Scientist: The target is a SnoaL-like domain-containing protein from Nocardioides: MAETVQLLTTYAESIATRDWTRLRAVLADTTVVTLLHTGEQYDADGFVAFNRDYDGGWVFTADEVVDGGERGVLRAHVELEGETFHVATFASLDATSDRLTDLVEVWTEAVSPHPARG

The starting nanobody, numbered sequentially along its chain: DVQLVESGGGLVQPGGSLRLSCAASGRTSSSYAMGWFRQAPGKEREFVVAIAGNGFILDAVSLEGRFTISRDNAKNTVYLQINSLRPEDTAVYYCASARWPPGDFTDPRSRSDYWGQGTLVTVSS

Here is the predicted structure of the unmutated complex.
Amino acid sequence: MAETVQLLTTYAESIATRDWTRLRAVLADTTVVTLLHTGEQYDADGFVAFNRDYDGGWVFTADEVVDGGERGVLRAHVELEGETFHVATFASLDATSDRLTDLVEVWTEAVSPHPARG
Amino acid sequence: DVQLVESGGGLVQPGGSLRLSCAASGRTSSSYAMGWFRQAPGKEREFVVAIAGNGFILDAVSLEGRFTISRDNAKNTVYLQINSLRPEDTAVYYCASARWPPGDFTDPRSRSDYWGQGTLVTVSS
């Protein structure tokens, strides 16, 4: 049985190397990916297409994978045109397919601390 | 580069409607959203509505659905339909384009946005 941590590691490597076939293979056919920042939802094919069709010289780097048992979290960041963006991707194991399901992503920009805090 | 040209602004009466257009030229892709901001005299520019490359629409809750965005893919043009116009809608309306989603499109301080020149909408009785 695959573990959520190993699937998220493969997920991250697939995005980082732009291996879209491998990315699709770790996503359950019935998954929904929710982008909390916008409320957008994608099915598995749509999410792969979104990443594949996102142009530019972005570089995706996995920072850590947190083991929560059946649900895990990938923390990663993207460098794009001098900007840094951070993401947390929550995902669950679909034991029937041994693939990721119920993905939720939270994205944010790297910004300077508010002057009152430091 | 993306170049954005707005049109359709003008003087309208309260309760009226107006349709703004934004024609985009240059490089576009599914990673770019297009949308509208506005800036009233003496106020900061504020988000109105956007449409992502995949068709997802995000609008400002405070505008109560009076502002509707649509896209004509063949013309690479987005439209802003403004209904039930009020004097407080008086502003310069800007078309904008930015990558979606890693940046916060609703924040005009977001990374590398493309902006049009603006078109003035005046609502007066």

Colleague: Every structure and effect on binding here comes from computation, not from measurement.

Scientist: In the first trial, does W100->F weaken binding?

Colleague: Yes, it is predicted to. In the binder's CDR3, W100 rests against target T38 and E40 and hydrogen-bonds to E40. Phenylalanine is smaller and lacks the indole NH, so it probably can't do both jobs, though the variant's pose is too uncertain to confirm that.

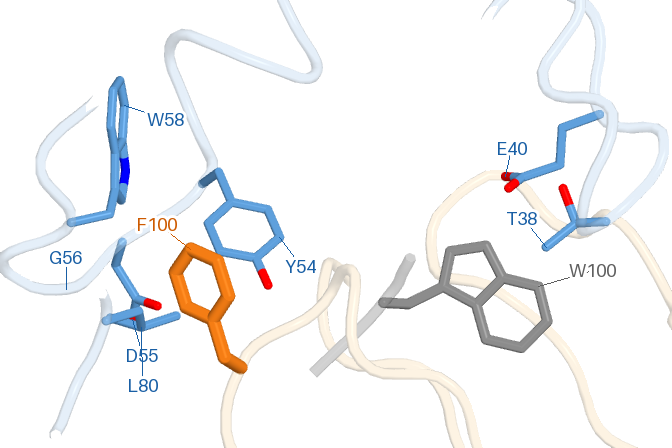
W100->F overlaid on the parent's pose near target T38 and E40, with the old side chain gray, the new one orange and target residues blue. Dashes in these pictures mark polar contacts in a single prediction; the description keeps to bonds found in a majority of the models.

Scientist: Is S110->D something I'd regret ordering, binding-wise?

Colleague: Probably; predicted binding gets worse. The binder's S110, also in CDR3, hydrogen-bonds to target E109. No reliable pose emerges with aspartate, but placing a negative charge beside that glutamate could well cause repulsion.

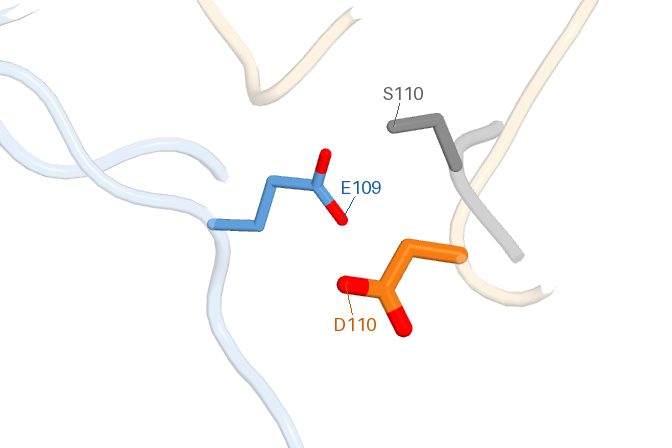
S110->D overlaid on the parent's pose beside target E109.

Scientist: Does S30->N weaken the interaction between the binder and the target?

Colleague: No, the modelled interaction tightens, and this variant becomes the parent. In CDR1, S30 only grazes target D53, and the asparagine makes no lasting contact with the target, so the contacts don't explain the gain.

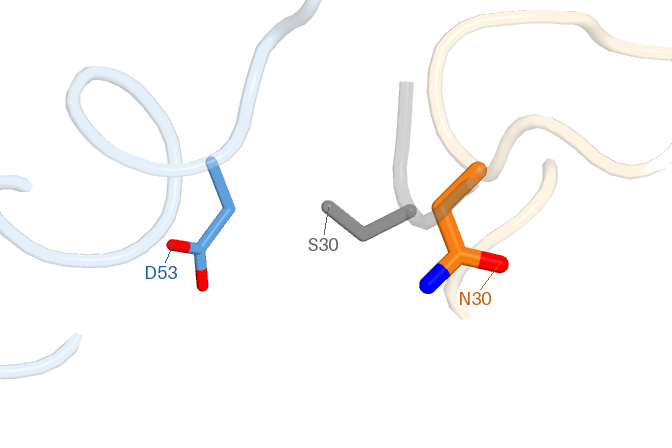
S30->N near target D53.

Scientist: What happens to binding when the binder carries S110->A?

Colleague: Predicted binding deteriorates. Alanine lacks the hydroxyl that serine offers target E109, which may matter in this parent. The variant can't be placed with confidence, so that remains an inference.

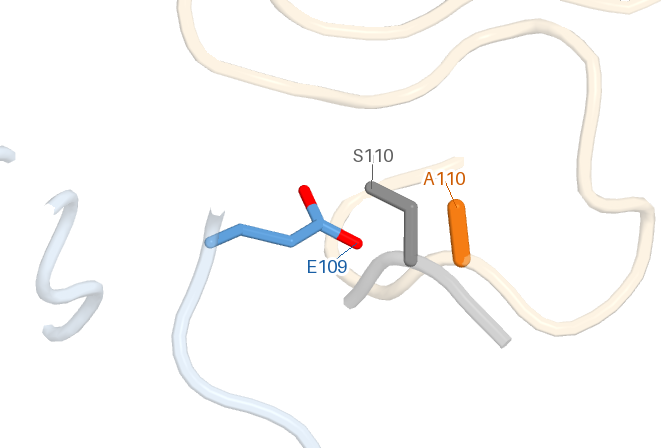
S110->A beside target E109.

Scientist: Does S31->Y weaken binding?

Colleague: Yes, the prediction is much weaker. The binder's S31, in CDR1, tucks against target Y54 and hydrogen-bonds to D55. Tyrosine has a hydroxyl too, but at the far end of a bulky ring that may not fit so close to the target loop. Its binding mode is unresolved.

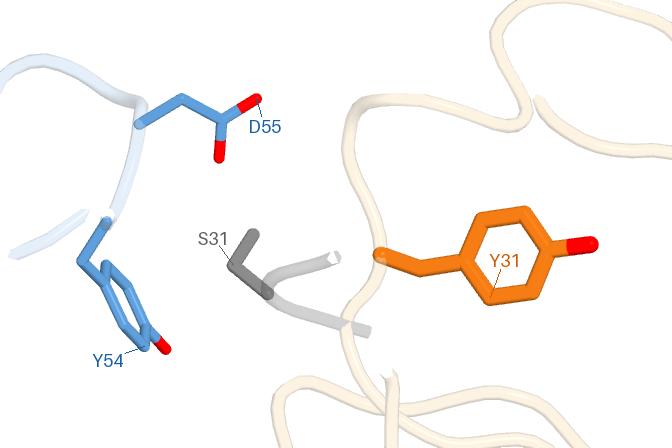
S31->Y overlaid on the parent's pose near target Y54 and D55.

Scientist: Would I regret ordering S110->K?

Colleague: Probably; binding is expected to get worse. Lysine does replace the serine's hydrogen bond with a salt bridge to target E109, yet the design falls behind the parent. Perhaps the cost of ordering and desolvating a long, charged side chain outweighs the attraction.

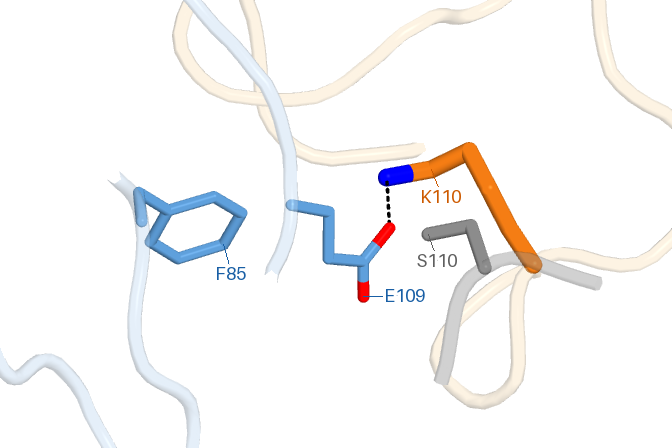
S110->K near target F85 and E109.

Scientist: Does R99->K weaken the interaction?

Colleague: Yes, greatly, in the model. From CDR3, R99 lies against target Y54 and L80 while forming salt bridges to both D55 and E81. Lysine keeps the charge but gives no trustworthy pose. I infer that the site needs arginine's flat, branched guanidinium group, which can serve two carboxylates at once.

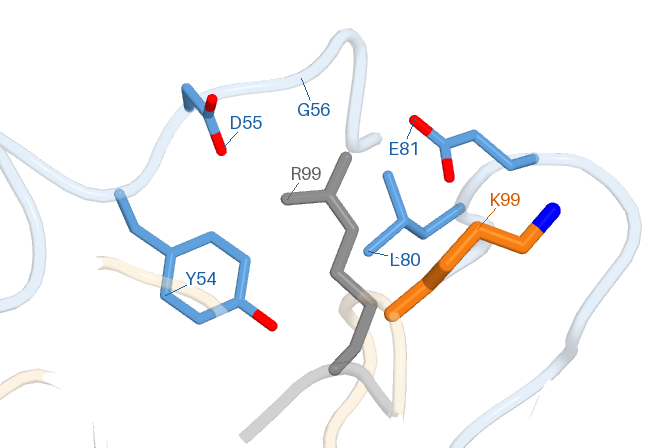
R99->K overlaid on the parent's pose among target Y54, D55, L80 and E81.

Scientist: What happens to binding with N54->D?

Colleague: It is predicted to deteriorate sharply. The binder's N54, in CDR2, hydrogen-bonds to target E40 and Y42. Aspartate has nearly the same shape, but trades a hydrogen-bond donor for a negative charge next to E40. That is a plausible cause, although the variant's position on the target is unclear.

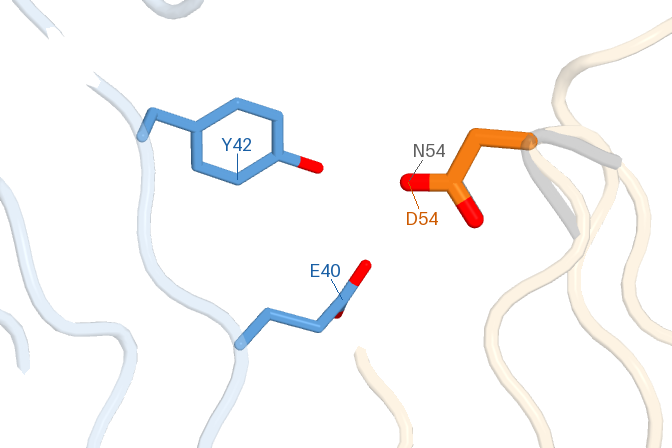
N54->D overlaid on the parent's pose near target E40 and Y42.

Scientist: Does R111->N weaken binding?

Colleague: Yes, by prediction. The binder's R111, in CDR3, leans on target E83, and its backbone hydrogen-bonds to E109. Asparagine could in principle keep the backbone bond, so the loss may reflect its shorter reach and missing positive charge near these acids. There is no dependable pose to check that against.

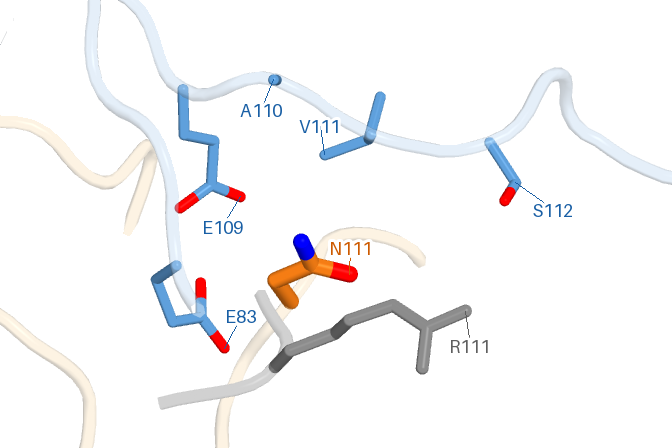
R111->N near target E83 and E109.

Scientist: Is P101->L one I'd regret ordering?

Colleague: Probably; computed binding gets far worse. In CDR3, P101 nestles against target L35 and F50, with a backbone hydrogen bond to H37. Leucine is hydrophobic too, but the model can't settle on a complex for it. Proline's compact ring and its restraint on the loop likely matter here.

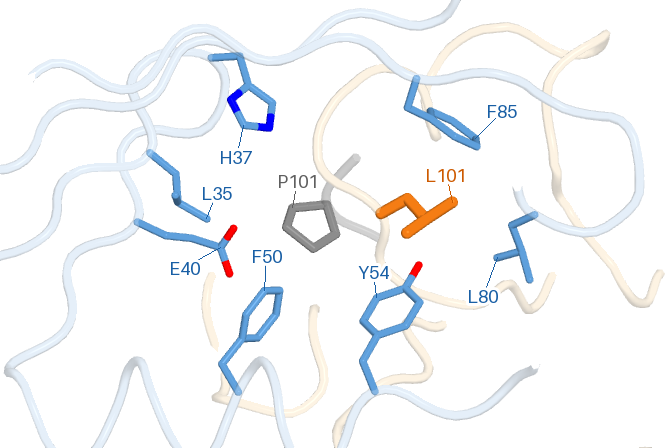
P101->L near target L35, H37 and F50.

Scientist: Does Y32->T weaken the interaction with the target?

Colleague: Yes, the predicted interaction is much weaker, with no convincing pose. The binder's Y32, in CDR1, only brushes target E81, too little contact to account for such a drop. The ring might support the binder's own loops, but that is conjecture.

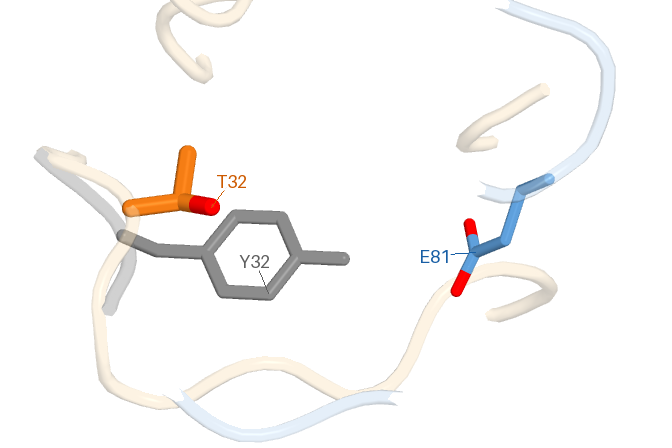
Y32->T near target E81.

Scientist: What happens to binding when the binder carries D113->H?

Colleague: Predicted binding improves, making this the new parent. Neither side chain at this CDR3 position keeps a contact with the target. Elsewhere, though, the backbone of binder G103 gains a hydrogen bond to target H37, and binder S112 gains one to target E109. The effect looks indirect: removing a negative charge may let the loop sit better on an acidic surface.

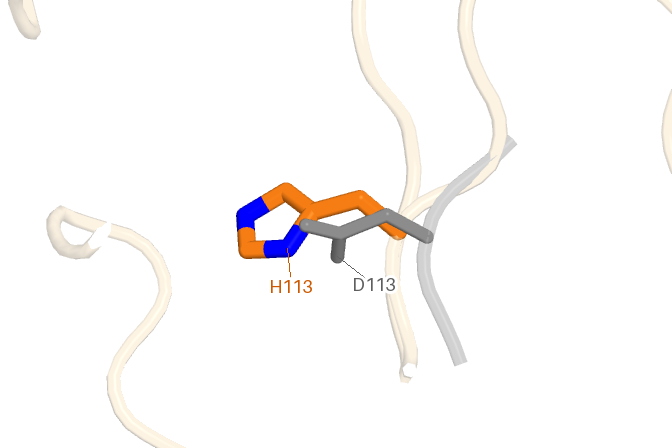
D113->H, with no target residue close enough to be drawn.

Scientist: On this parent, does S110->A weaken binding?

Colleague: No, this time it strengthens predicted binding and is carried forward. Alanine gives up the hydrogen bond to target E109 and packs against that residue instead. Meanwhile, binder Y32 gains a hydrogen bond to target E81, the backbone of binder D104 gains one to target E109, and binder R109 pairs backbone to backbone with target S112.

The only difference from the earlier S110->A trial is D113->H, so the outcome depends on that neighbor. Perhaps the serine's hydroxyl becomes dispensable once binder S112 also bonds to E109.

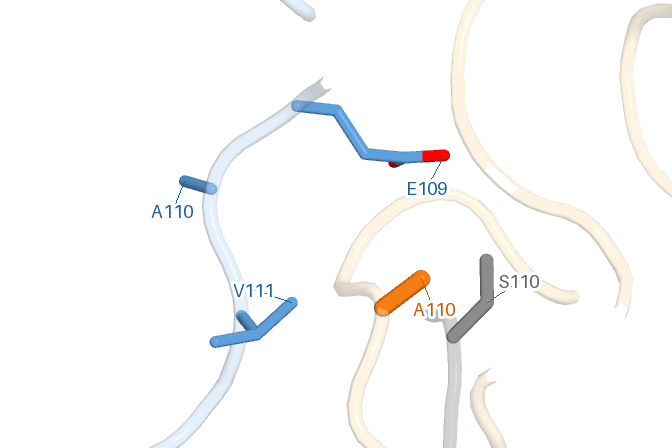
S110->A near target E109, A110 and V111.

Scientist: Would I regret ordering S31->Q together with S112->N?

Colleague: Probably; the pair is predicted to bind far worse. In the parent, binder S31 touches target Y54 and hydrogen-bonds to D55. Binder S112, in CDR3, sits against target E83 and F85 and bonds to E109 through both backbone and side chain. The larger amides may crowd these spots, but the resulting pose is unreliable, and neither substitution can be blamed alone.

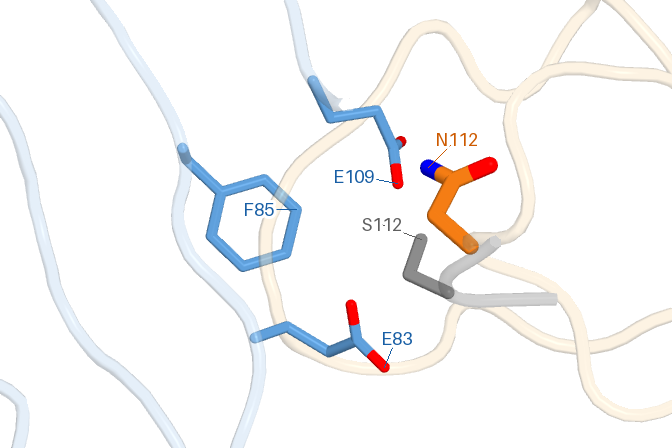
S112->N overlaid on the parent's pose near target E83, F85 and E109.

Scientist: Does S29->G weaken the interaction?

Colleague: Yes, the modelled interaction weakens. In CDR1, S29 hydrogen-bonds to target D55, whereas glycine holds no steady contact. Binder R109 picks up a hydrogen bond to the backbone of target S112 and packs against H114, but that apparently doesn't make up for the missing hydroxyl, or perhaps for a more flexible loop.

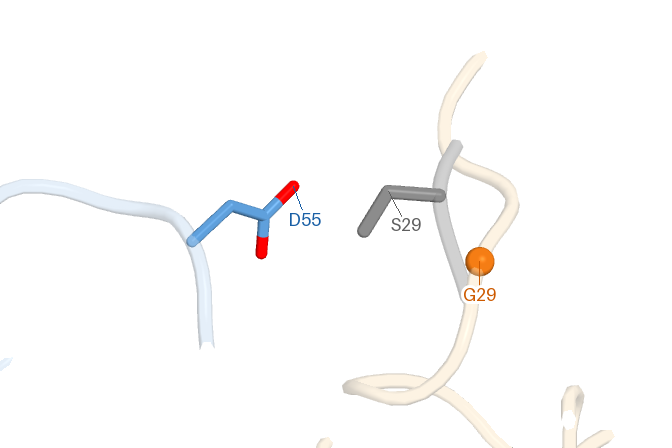
S29->G near target D55.

Scientist: What happens to binding with F56->L and D104->L together?

Colleague: It is expected to improve, and both are kept. In CDR2, F56 contacts target T38 and E40, while leucine touches only E40. In CDR3, L104 preserves the aspartate's backbone hydrogen bond to target E109 and adds packing against T108 and E109. Binder N54 gains a hydrogen bond to target E40, binder R109 to the backbone of target S112, and the backbone of binder R111 to target E109. The bond from binder G103 to target H37 is lost.

Replacing an acid beside a glutamate with a side chain that packs makes chemical sense, but the credit can't be split between the two substitutions.

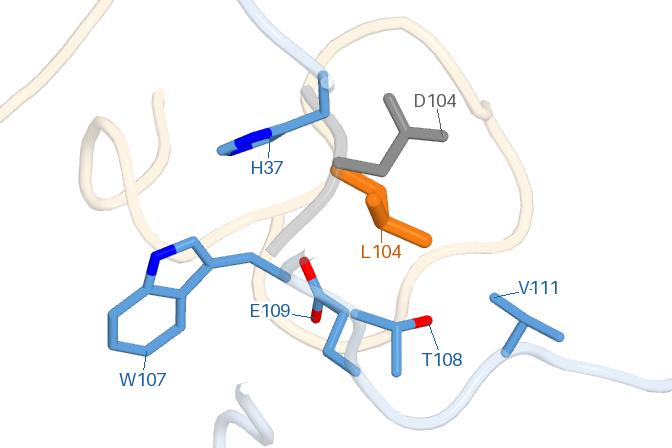
D104->L near target T108, E109 and V111.

Scientist: Which design comes out best overall?

Colleague: The one carrying S30->N, F56->L, D104->L, S110->A and D113->H. It has a confidently modelled interface and is predicted to bind far better than the starting nanobody: DVQLVESGGGLVQPGGSLRLSCAASGRTSNSYAMGWFRQAPGKEREFVVAIAGNGLILDAVSLEGRFTISRDNAKNTVYLQINSLRPEDTAVYYCASARWPPGLFTDPRARSHYWGQGTLVTVSS

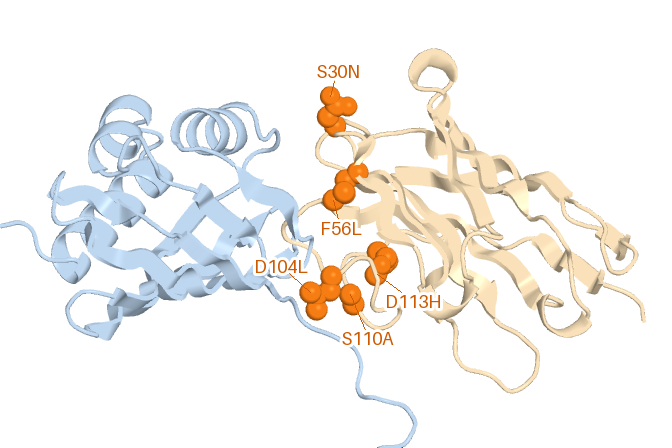
The whole final complex, with the target pale blue, the binder pale orange and the side chains that differ from the start as orange spheres.

Scientist: So what does this target want from a binder?

Colleague: The predictions favor a closely fitted CDR3 core. That means arginine at binder position 99 to bridge target D55 and E81, tryptophan at 100 to pack and hydrogen-bond at E40, and proline at 101 against L35 and F50. Binder P102 contacts target Y54, F85 and W107, though no trial varies it.

Around that core, they favor neutral hydrogen-bonding side chains facing the target's acids: small serines at binder 29 and 31 for D55, tyrosine at 32 for E81, and asparagine at 54 for E40. Along target residues 108 to 112, the best design combines backbone hydrogen bonds with packing from binder L104, R109, A110 and R111, while binder S112 also bonds to E109. Alanine at 110 is favored only with H113 present.

The predictions argue against adding negative charge beside target E40 or E109, putting bulk at binder 31, shortening binder Y32 or R111, and making seemingly conservative swaps at 99 to 101. Nor is an extra salt bridge enough, as lysine at 110 shows.